# Shaping a nanobody against a low molecular weight phosphatase

The target, a low molecular weight phosphatase family protein: MKKKINVLFVCIANSCRSQMAEALFNELASNYAVDATAASAGTVPADDVNPSALKVLKELNIDHHSDPKILSDEMMSEADVIISMGCMASDFCPVTFIPKTQDWRINDPVSHPIEKFREVRDVIKEKVDILLQELSKSEK

The starting binder, a nanobody: QLQLVESGGGLVQAGGSMRLSCAASGSSIFTNSGWHRQAPGKQRELVAAINDGVTGYDDSVKGRFTISRDNTKNTVYLQMNSLKVEDTAVYYCARYGIYRPNEPYWGQGTQVTVSS

In silico complex, binder last:
Amino acid sequence: MKKKINVLFVCIANSCRSQMAEALFNELASNYAVDATAASAGTVPADDVNPSALKVLKELNIDHHSDPKILSDEMMSEADVIISMGCMASDFCPVTFIPKTQDWRINDPVSHPIEKFREVRDVIKEKVDILLQELSKSEK
Amino acid sequence: QLQLVESGGGLVQAGGSMRLSCAASGSSIFTNSGWHRQAPGKQRELVAAINDGVTGYDDSVKGRFTISRDNTKNTVYLQMNSLKVEDTAVYYCARYGIYRPNEPYWGQGTQVTVSS
């Protein structure tokens, strides 16, 4: 029997890029022949999800309800694939997580106009579609 | 198909240095590799990893071991300095797939023996 695939998106604040990635992944997963789900976390989480991130998700009819949360060893251990938005700090990352971690190096849209958030959302969506396509090929 | 061939092991005195190599045959380029070791009666443990330029090390080898990659030779290296008797083990290279990193491709292993 095939195990559910757990994807973990990580950034520093867990308020923008990783939240958008989680939302987009979970929304788009039903379009693919794969049993997969995503969560997100941050190394220094903010208090709230960035309102502009929520707004640009809503433009795609995605009602995302999540709070920023601290990255834990349990989350990293449960994940099959870990995706950093550009916030990997090798000095603090246990070596056991490096093999399952990718870095997408997504530009941080915070402190920019909402057009930057749309651009970043669209880049993340493209990468999520590619990831889901590849995960569905990895079926058994 | 894909073969991983480790080399460079052998006998060395404590305090010495040794470099292990892991060459991959075939056309695949690996950006995500690691070195594991297994001492007799112990579990295989990951000691160093390199993934798209990001490196990491187990605390027991940090500062003494260095992992590196030569893309032109499709080869991953482990430079081991200040070797200790407890570093004695069979060392295995691993190449990790993007989508199934928990199922690496393994090399055959090379023995490293550190004598006092």
């Amino acid at each position: 029997m095939k195990k559910k695939i757990n994807v973990l998106f990580v950034c520093i604040a867990n308020s923008c890029r990783s939240q958008m990635a989680e939302a987009l992944f979970n929304e788009l997963a039903s379009n693919y022949a794969v049993d997969a789900t995503a969560a997100s976390a941050g190394t220094v989480p903010a208090d709230d999800v960035n309102p502009s991130a929520l707004k640009v998700l809503k433009e795609l009819n995605i009602d995302h309800h999540s709070d920023p949360k601290i990255l834990s060893d349990e989350m990293m251990s449960e994940a099959d694939v870990i995706i950093s938005m550009g916030c990997m700090a090798s000095d603090f990352c246990p070596v056991t997580f490096i093999p399952k971690t990718q870095d997408w190096r997504i530009n941080d849209p915070v402190s920019h106009p909402i057009e930057k958030f749309r651009e970043v959302r669209d880049v993340i969506k493209e990468k999520v579609d590619i990831l889901l396509q590849e995960l569905s090929k990895s079926e058994k | 198909q894909l073969q991983l061939v480790e080399s460079g092991g052998g006998l060395v005195q404590a305090g010495g240095s040794m470099r292990l190599s892991c060459a991959a045959s075939g056309s695949s380029i690996f950006t995500n590799s690691g070195w594991h070791r297994q001492a007799p009666g112990k579990q295989r443990e990951l000691v160093a990893a390199i993934n798209d330029g990001v490196t990491g090390y187990d605390d027991s080898v940090k500062g003494r071991f260095t992992i590196s990659r030569d893309n032109t030779k499709n080869t991953v290296y482990l430079q081991m300095n200040s070797l200790k008797v407890e570093d004695t083990a069979v060392y295995y290279c691993a190449r990790y797939g993007i989508y199934r990193p928990n199922e690496p491709y393994w090399g055959q292993g090379t023995q490293v023996t550190v004598s006092s």

Residues are numbered sequentially along each chain, not by an antibody scheme. Every structure and outcome here is computed, and no binding has been measured.

The site centers on the target's Ile98, Pro99, Lys100 and Thr101, where a helix runs through a short loop into a strand. The binder's Asn32 (CDR1), Leu46 (framework), Ala49 (CDR2) and Tyr96 (CDR3) gather around that proline. CDR2 also reaches the target's Ser90 and Arg105, while CDR3 meets the helix carrying its Leu131 and Glu134. Each mutant is built on, and compared with, the working design, meaning the best one so far.

## 1. Tyr99Gly

The binder's Tyr99, in CDR3, rests against the target's Leu131 and Glu134. Replacing it with glycine is predicted to stabilize the complex, and this mutant becomes the working design.

Gly99 only grazes the target's Ile5, Asp80, Val81 and Leu135, but the neighboring binder Ile98 now settles onto target Val81 and Leu131. Removing the ring probably lets the loop present isoleucine to this hydrophobic patch, outweighing a lost salt bridge between binder Asp52 and target Arg105.

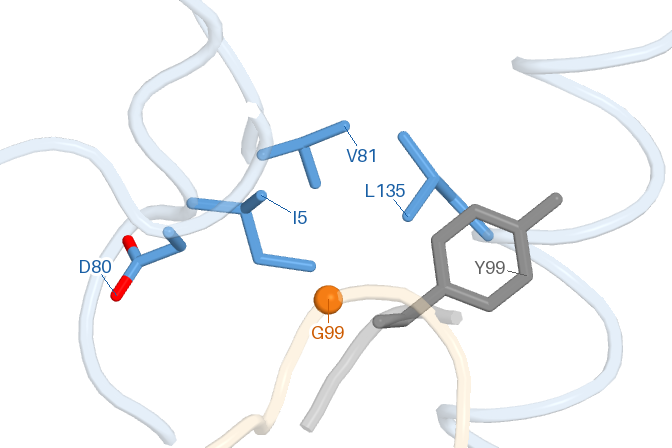
Tyr99Gly, with the old binder overlaid on the new pose, the old side chain in gray, the new residue in orange and target Ile5, Asp80, Val81 and Leu135 in blue. These views use one predicted model apiece and draw its polar contacts as dashes; only those that persist from model to model count as bonds in the text.

## 2. Asn51Arg

In CDR2, Asn51 hydrogen bonds to the backbone of target Ile98 and Thr101 and lies against that isoleucine. With arginine here, the nanobody is less likely to bind, by the model, so Asn51 stays.

Arg51 keeps the bond to target Thr101 and reaches Gln102, and binder Asn32 gains bonds to the target backbone. However, binder Ile98 loses its hold on target Val81 and Ser138, suggesting that the long side chain is accommodated at CDR3's expense.

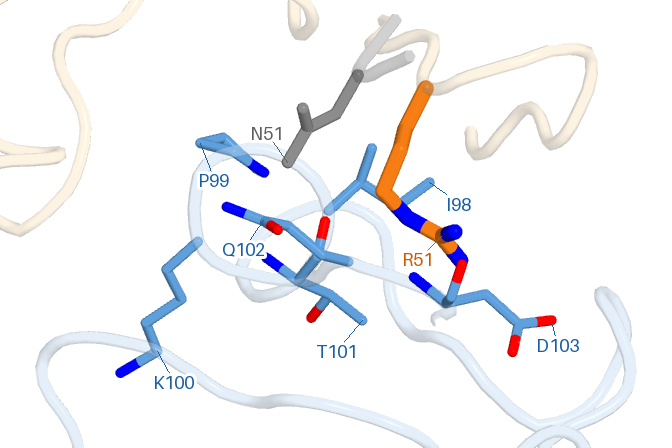
Asn51Arg beside target residues Ile98 through Asp103.

## 3. Asn32Tyr and Asp58Val

The binder's Asn32 sits against target Pro99 and hydrogen bonds to its backbone, while Asp58, in CDR2, brushes target Val95. Changing them to tyrosine and valine is computed to be strongly unfavorable, and both substitutions are dropped.

The model cannot place this mutant reliably. An aromatic ring may not fit where a small amide meets the backbone, but the two effects cannot be separated.

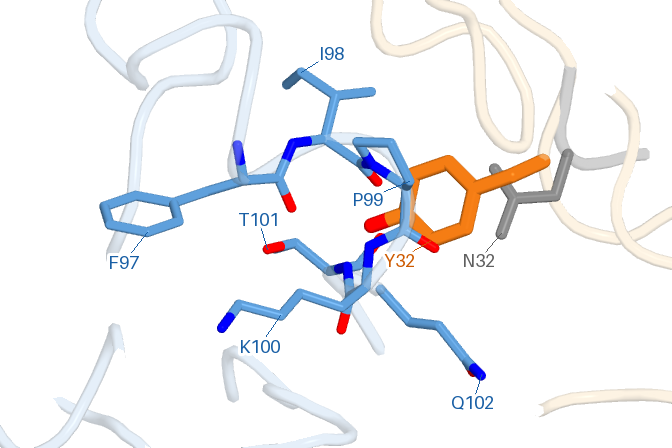
Asn32Tyr, superimposed on the earlier design's pose, with target residues Phe97 through Gln102.

## 4. Asn51Ser

The binder's Asn51, with its bonds to the backbone of target Ile98 and Thr101, now becomes serine. The model finds this mutant more likely to bind, and Ser51 is carried forward.

Serine retains the bond to target Thr101. Binder Asn32 gains bonds to the backbone of target Ile98 and Thr101, and binder Val54 meets that isoleucine, although binder Arg100 leaves target Lys3 and Ile5. Asn32 makes the same gains with Arg51, so serine's advantage may be that it allows them without dislodging binder Ile98.

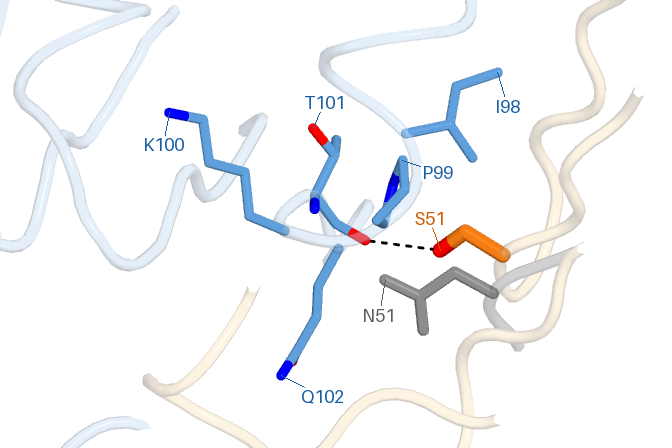
Asn51Ser beside target residues Ile98 through Gln102.

## 5. Val54Thr

Val54, in CDR2, leans on the target's Ser90 and Ile98. Threonine, similar in shape but polar, leaves predicted stability about the same and is not adopted.

Thr54 holds only the contact with target Ile98, and binder Ser51 loses its bond to target Thr101. Neither lost interaction seems to count for much.

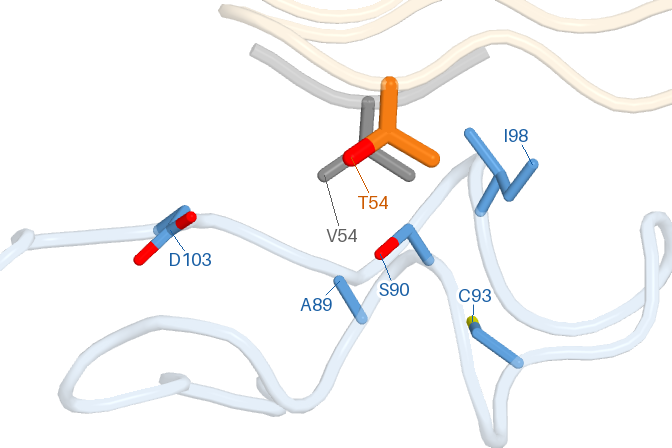
Val54Thr among target Ala89, Ser90, Cys93, Ile98 and Asp103.

## 6. Pro101Asn

The binder's Pro101, in CDR3, nestles against target Asp80 and Lys100. Asparagine in its place is predicted to destabilize the complex, so proline remains.

Asn101 finds no lasting partner. New contacts from binder Asp52 to target Arg105, and from binder Arg100 to target Lys3 and Ile5, do not compensate. The likely cost is the lost packing at position 101.

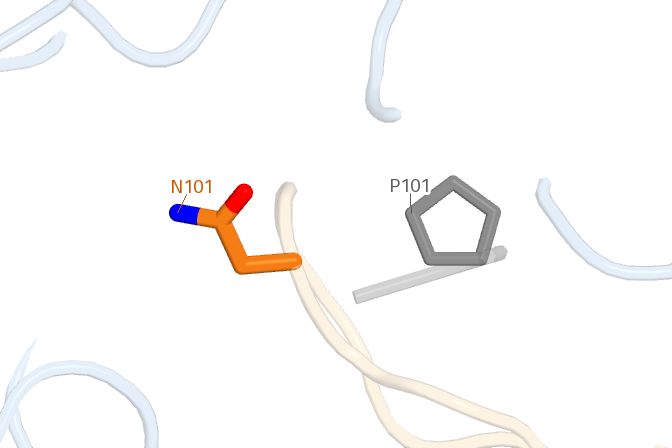
Pro101Asn, with the old binder overlaid on the new pose and no target residue near enough to draw.

## 7. Val54Gly and Gly97Ile

This mutant removes the binder's Val54 side chain, which touches target Ser90 and Ile98, and puts isoleucine at CDR3's Gly97, which has no consistent target contact. The pair is computed to be favorable and joins the working design.

Gly54 makes no steady contact, and Ile97 just skims target Ser138. The backbone of binder Asp52 gains a hydrogen bond to target Arg105, while binder Ser51 loses its bond to target Thr101. These small shifts do not explain the gain, and neither substitution can be credited alone.

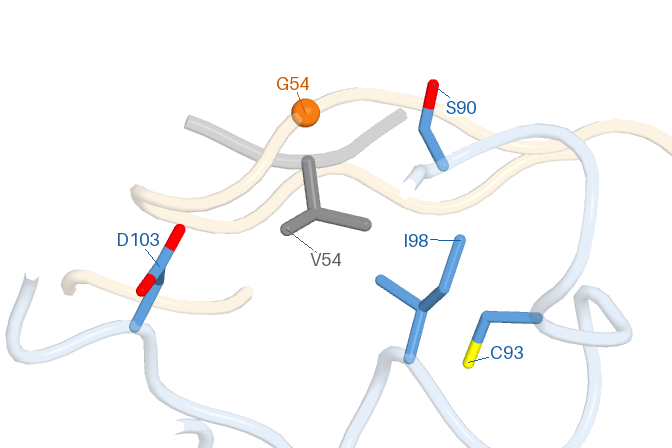
Val54Gly with target Ser90, Cys93, Ile98 and Asp103.

## 8. Ser51Arg

The binder's Ser51 now only brushes target Ile98 and Thr101. By the model, an arginine mutant is about as likely to bind, and serine stays.

Arg51 presses against both residues, while binder Ala49 loses target Pro99 and binder Asp52 loses target Arg105. Unlike in mutant 2, binder Ile98 keeps its contacts, which may be why arginine is tolerated in this background.

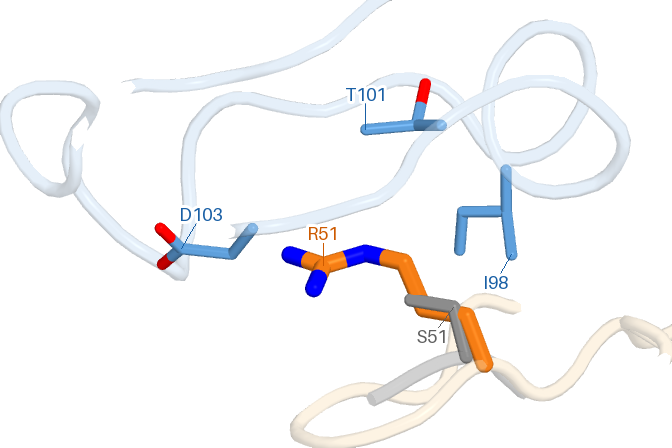
Ser51Arg with target Ile98, Thr101 and Asp103.

## 9. Glu103Asp

Glu103, in CDR3, has no regular partner on the target. Shortening it to aspartate is computed to be roughly neutral, so the working design is unchanged.

Asp103 also stays clear, though the backbone of binder Gly53 gains a hydrogen bond to target Ser90. Keeping the same charge away from the interface plausibly changes little.

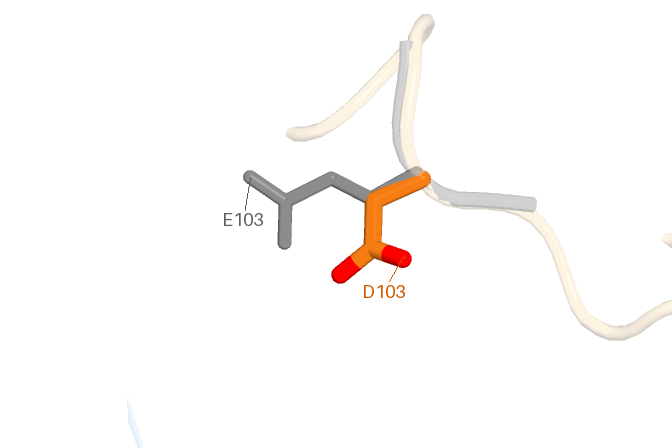
Glu103Asp, with no target residue close enough to show.

## 10. Gly99Lys

The binder's Gly99 lightly touches target Ile5, Asp80, Val81 and Leu135. Lysine here is predicted to destabilize the complex severely and is discarded.

Lys99 lies along target Leu135 and Lys137 and hydrogen bonds to the latter's backbone. Meanwhile, binder Ile98 loses target Glu134, Leu135 and Ser138. The new side chain appears to make its contacts by displacing a more valuable neighbor.

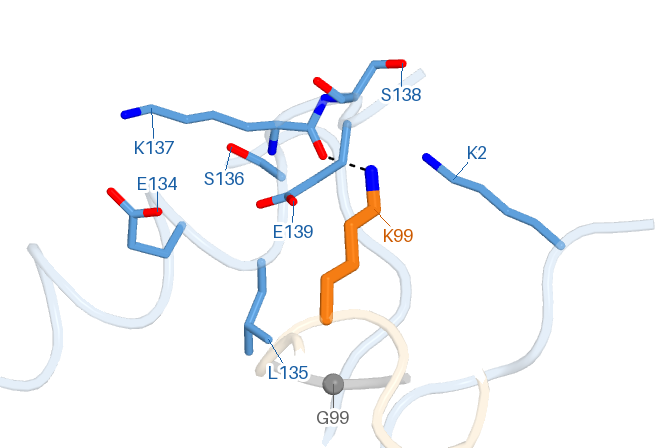
Gly99Lys with target Lys2 and Glu134 through Glu139.

## 11. Pro101Thr

Threonine replaces the binder's Pro101, which sits against target Asp80 and Lys100. Predicted stability hardly moves, and proline is retained.

The new threonine contacts target Pro99 and Lys100. Set beside the asparagine result, this suggests that the position needs a compact side chain that stays against Lys100, rather than the proline ring specifically.

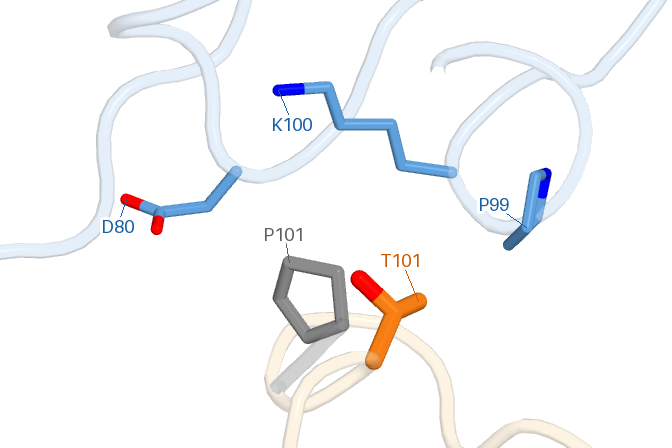
Pro101Thr with target Asp80, Pro99 and Lys100.

## 12. Ser51Asn and Gly99Tyr

Both binder positions return to their starting residues, replacing Ser51, which skims target Ile98 and Thr101, and Gly99, which skims the patch around target Val81. The mutant is less likely to bind, by the model, and is set aside.

Asn51 recovers its bonds to the target backbone. Tyr99 contacts target Ile83, Gln102, Leu131 and Glu134 and hydrogen bonds to Trp104, while binder Ile98 trades target Val81, Leu131 and Glu134 for Gln102. Competition between tyrosine and isoleucine would fit mutant 1, though either substitution may contribute here.

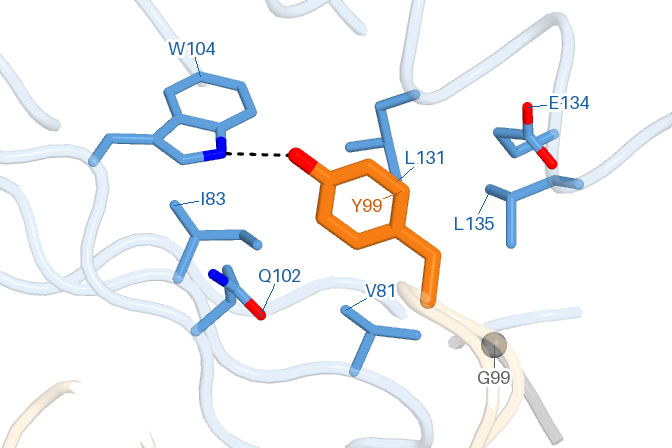
Gly99Tyr, with the old binder overlaid on the new pose, among target Val81, Ile83, Gln102, Trp104, Leu131, Glu134 and Leu135.

## 13. Ile98Phe

The binder's Ile98 fits against target Val81, Leu131, Glu134 and Leu135, and its backbone hydrogen bonds to Ser138. Phenylalanine is computed to be highly unfavorable, so isoleucine stays.

Phe98 touches target Gln102, Leu131 and Glu134 but misses Val81, Leu135 and Ser138. Hydrophobicity alone seems insufficient, as a flat ring probably cannot sit where the smaller, branched side chain does.

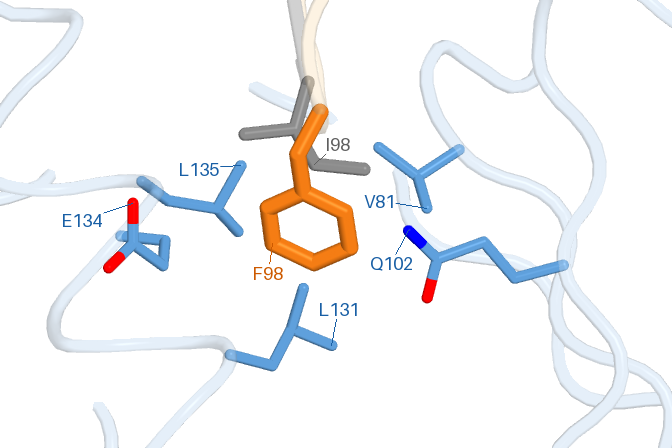
Ile98Phe with target Val81, Gln102, Leu131, Glu134 and Leu135.

## 14. Tyr96Glu and Gly99Tyr

In CDR3, Tyr96 rests on target Pro99, and Gly99 grazes the patch around target Val81. With glutamate and tyrosine in their places, the model finds the nanobody far less likely to bind, and neither is kept.

No dependable pose emerges. Exchanging an aromatic ring for a charge beside proline could be costly, and other designs with Tyr99 do find a pose. Still, Tyr96Glu is not tested alone, so its share is uncertain.

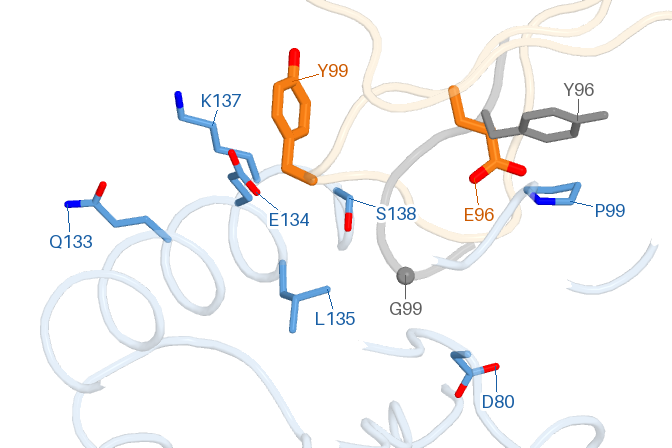
Tyr96Glu and Gly99Tyr, superimposed on the earlier design's pose, near target Asp80, Pro99, Glu134, Leu135 and Ser138.

## 15. Arg100Lys

Arg100, in CDR3, hydrogen bonds to the backbone of target Ser138. Lysine is predicted neither to stabilize nor to destabilize the complex appreciably, and arginine remains.

The lysine makes the same bond and also leans on Ser138. Either long, positively charged donor appears to serve.

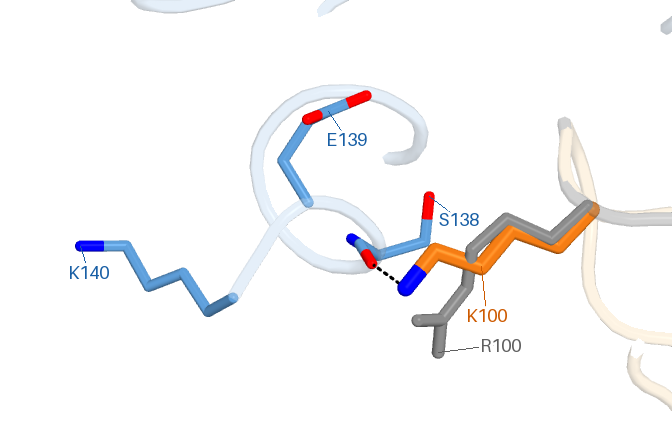
Arg100Lys with target Ser138, Glu139 and Lys140.

## 16. Asn32Asp and Tyr57Val

The binder's Asn32 hydrogen bonds to the backbone of target Ile98, Pro99 and Thr101, while Tyr57, in CDR2, has only glancing contact with target Val95. Changing them to aspartate and valine is predicted to destabilize the complex greatly, and the mutant is dropped.

Asp32 still sits against target Pro99 but bonds only to Thr101, and Val57 still grazes Val95. Aspartate lacks the amide that donates hydrogen bonds to backbone carbonyls, a plausible cause, although Tyr57Val may also matter.

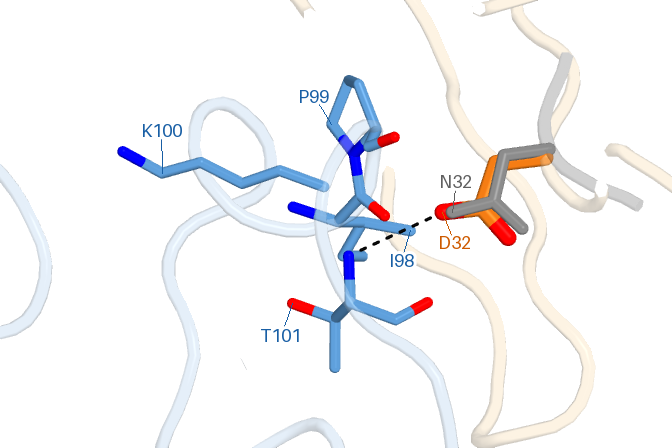
Asn32Asp with target Ile98, Pro99, Lys100 and Thr101.

## 17. Gly99Asp

Aspartate replaces the binder's Gly99, which lies just within reach of target Ile5, Asp80, Val81 and Leu135. The computed effect is very unfavorable, so glycine stays.

Asp99 contacts target Leu135 and hydrogen bonds to Ser138. However, binder Ile98 loses target Glu134, binder Arg100 loses its bond to Ser138, and binder Ala49 leaves target Pro99. As with tyrosine and lysine, a side chain here seems to disturb how the loop sits.

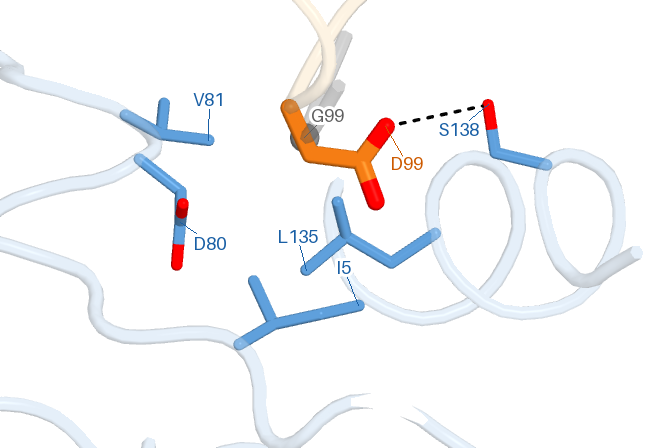
Gly99Asp with target Ile5, Asp80, Val81, Leu135 and Ser138.

## The resulting design

The best design overall is mutant 7: QLQLVESGGGLVQAGGSMRLSCAASGSSIFTNSGWHRQAPGKQRELVAAISDGGTGYDDSVKGRFTISRDNTKNTVYLQMNSLKVEDTAVYYCARYIIGRPNEPYWGQGTQVTVSS

It carries Asn51Ser, Val54Gly, Gly97Ile and Tyr99Gly. By the model, it is far more likely to bind than the starting nanobody, and its interface is predicted with confidence.

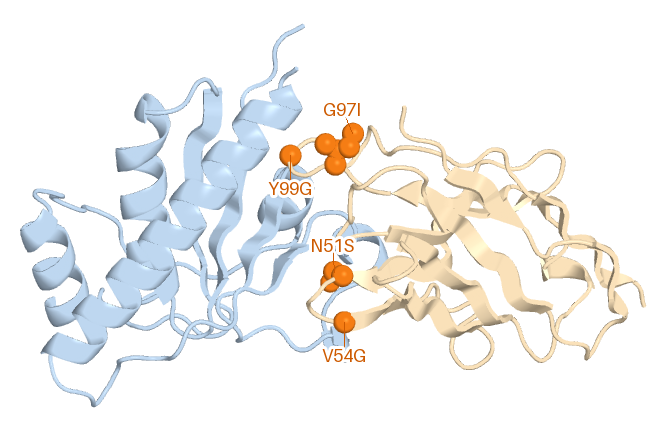
The final complex, with the target in pale blue, the binder in pale orange and the side chains that differ from the start as orange spheres.

## What this target wants from a binder

The predictions favor two anchors. One is a branched hydrophobic side chain, the binder's Ile98, seated on target Val81, Leu131, Glu134 and Leu135, with glycine next to it at binder position 99. The other surrounds target Pro99, where binder Leu46, Ala49 and Tyr96 supply nonpolar and aromatic surfaces and the small amide of Asn32 bonds to the target backbone. Support for Asn32 and Tyr96 is less direct, since each changes only alongside another residue.

Around these anchors, the predictions favor proline or threonine at binder position 101 and accept arginine or lysine at 100. Serine is preferred to asparagine at 51, where tolerance of arginine depends on the background, and Gly54 and Ile97 are favored as a pair.

The predictions argue against phenylalanine at binder position 98, asparagine at 101, and tyrosine, lysine or aspartate at 99. Each of those side chains at 99 makes contacts of its own, yet the modelled complex fares better when glycine leaves the patch to the binder's Ile98.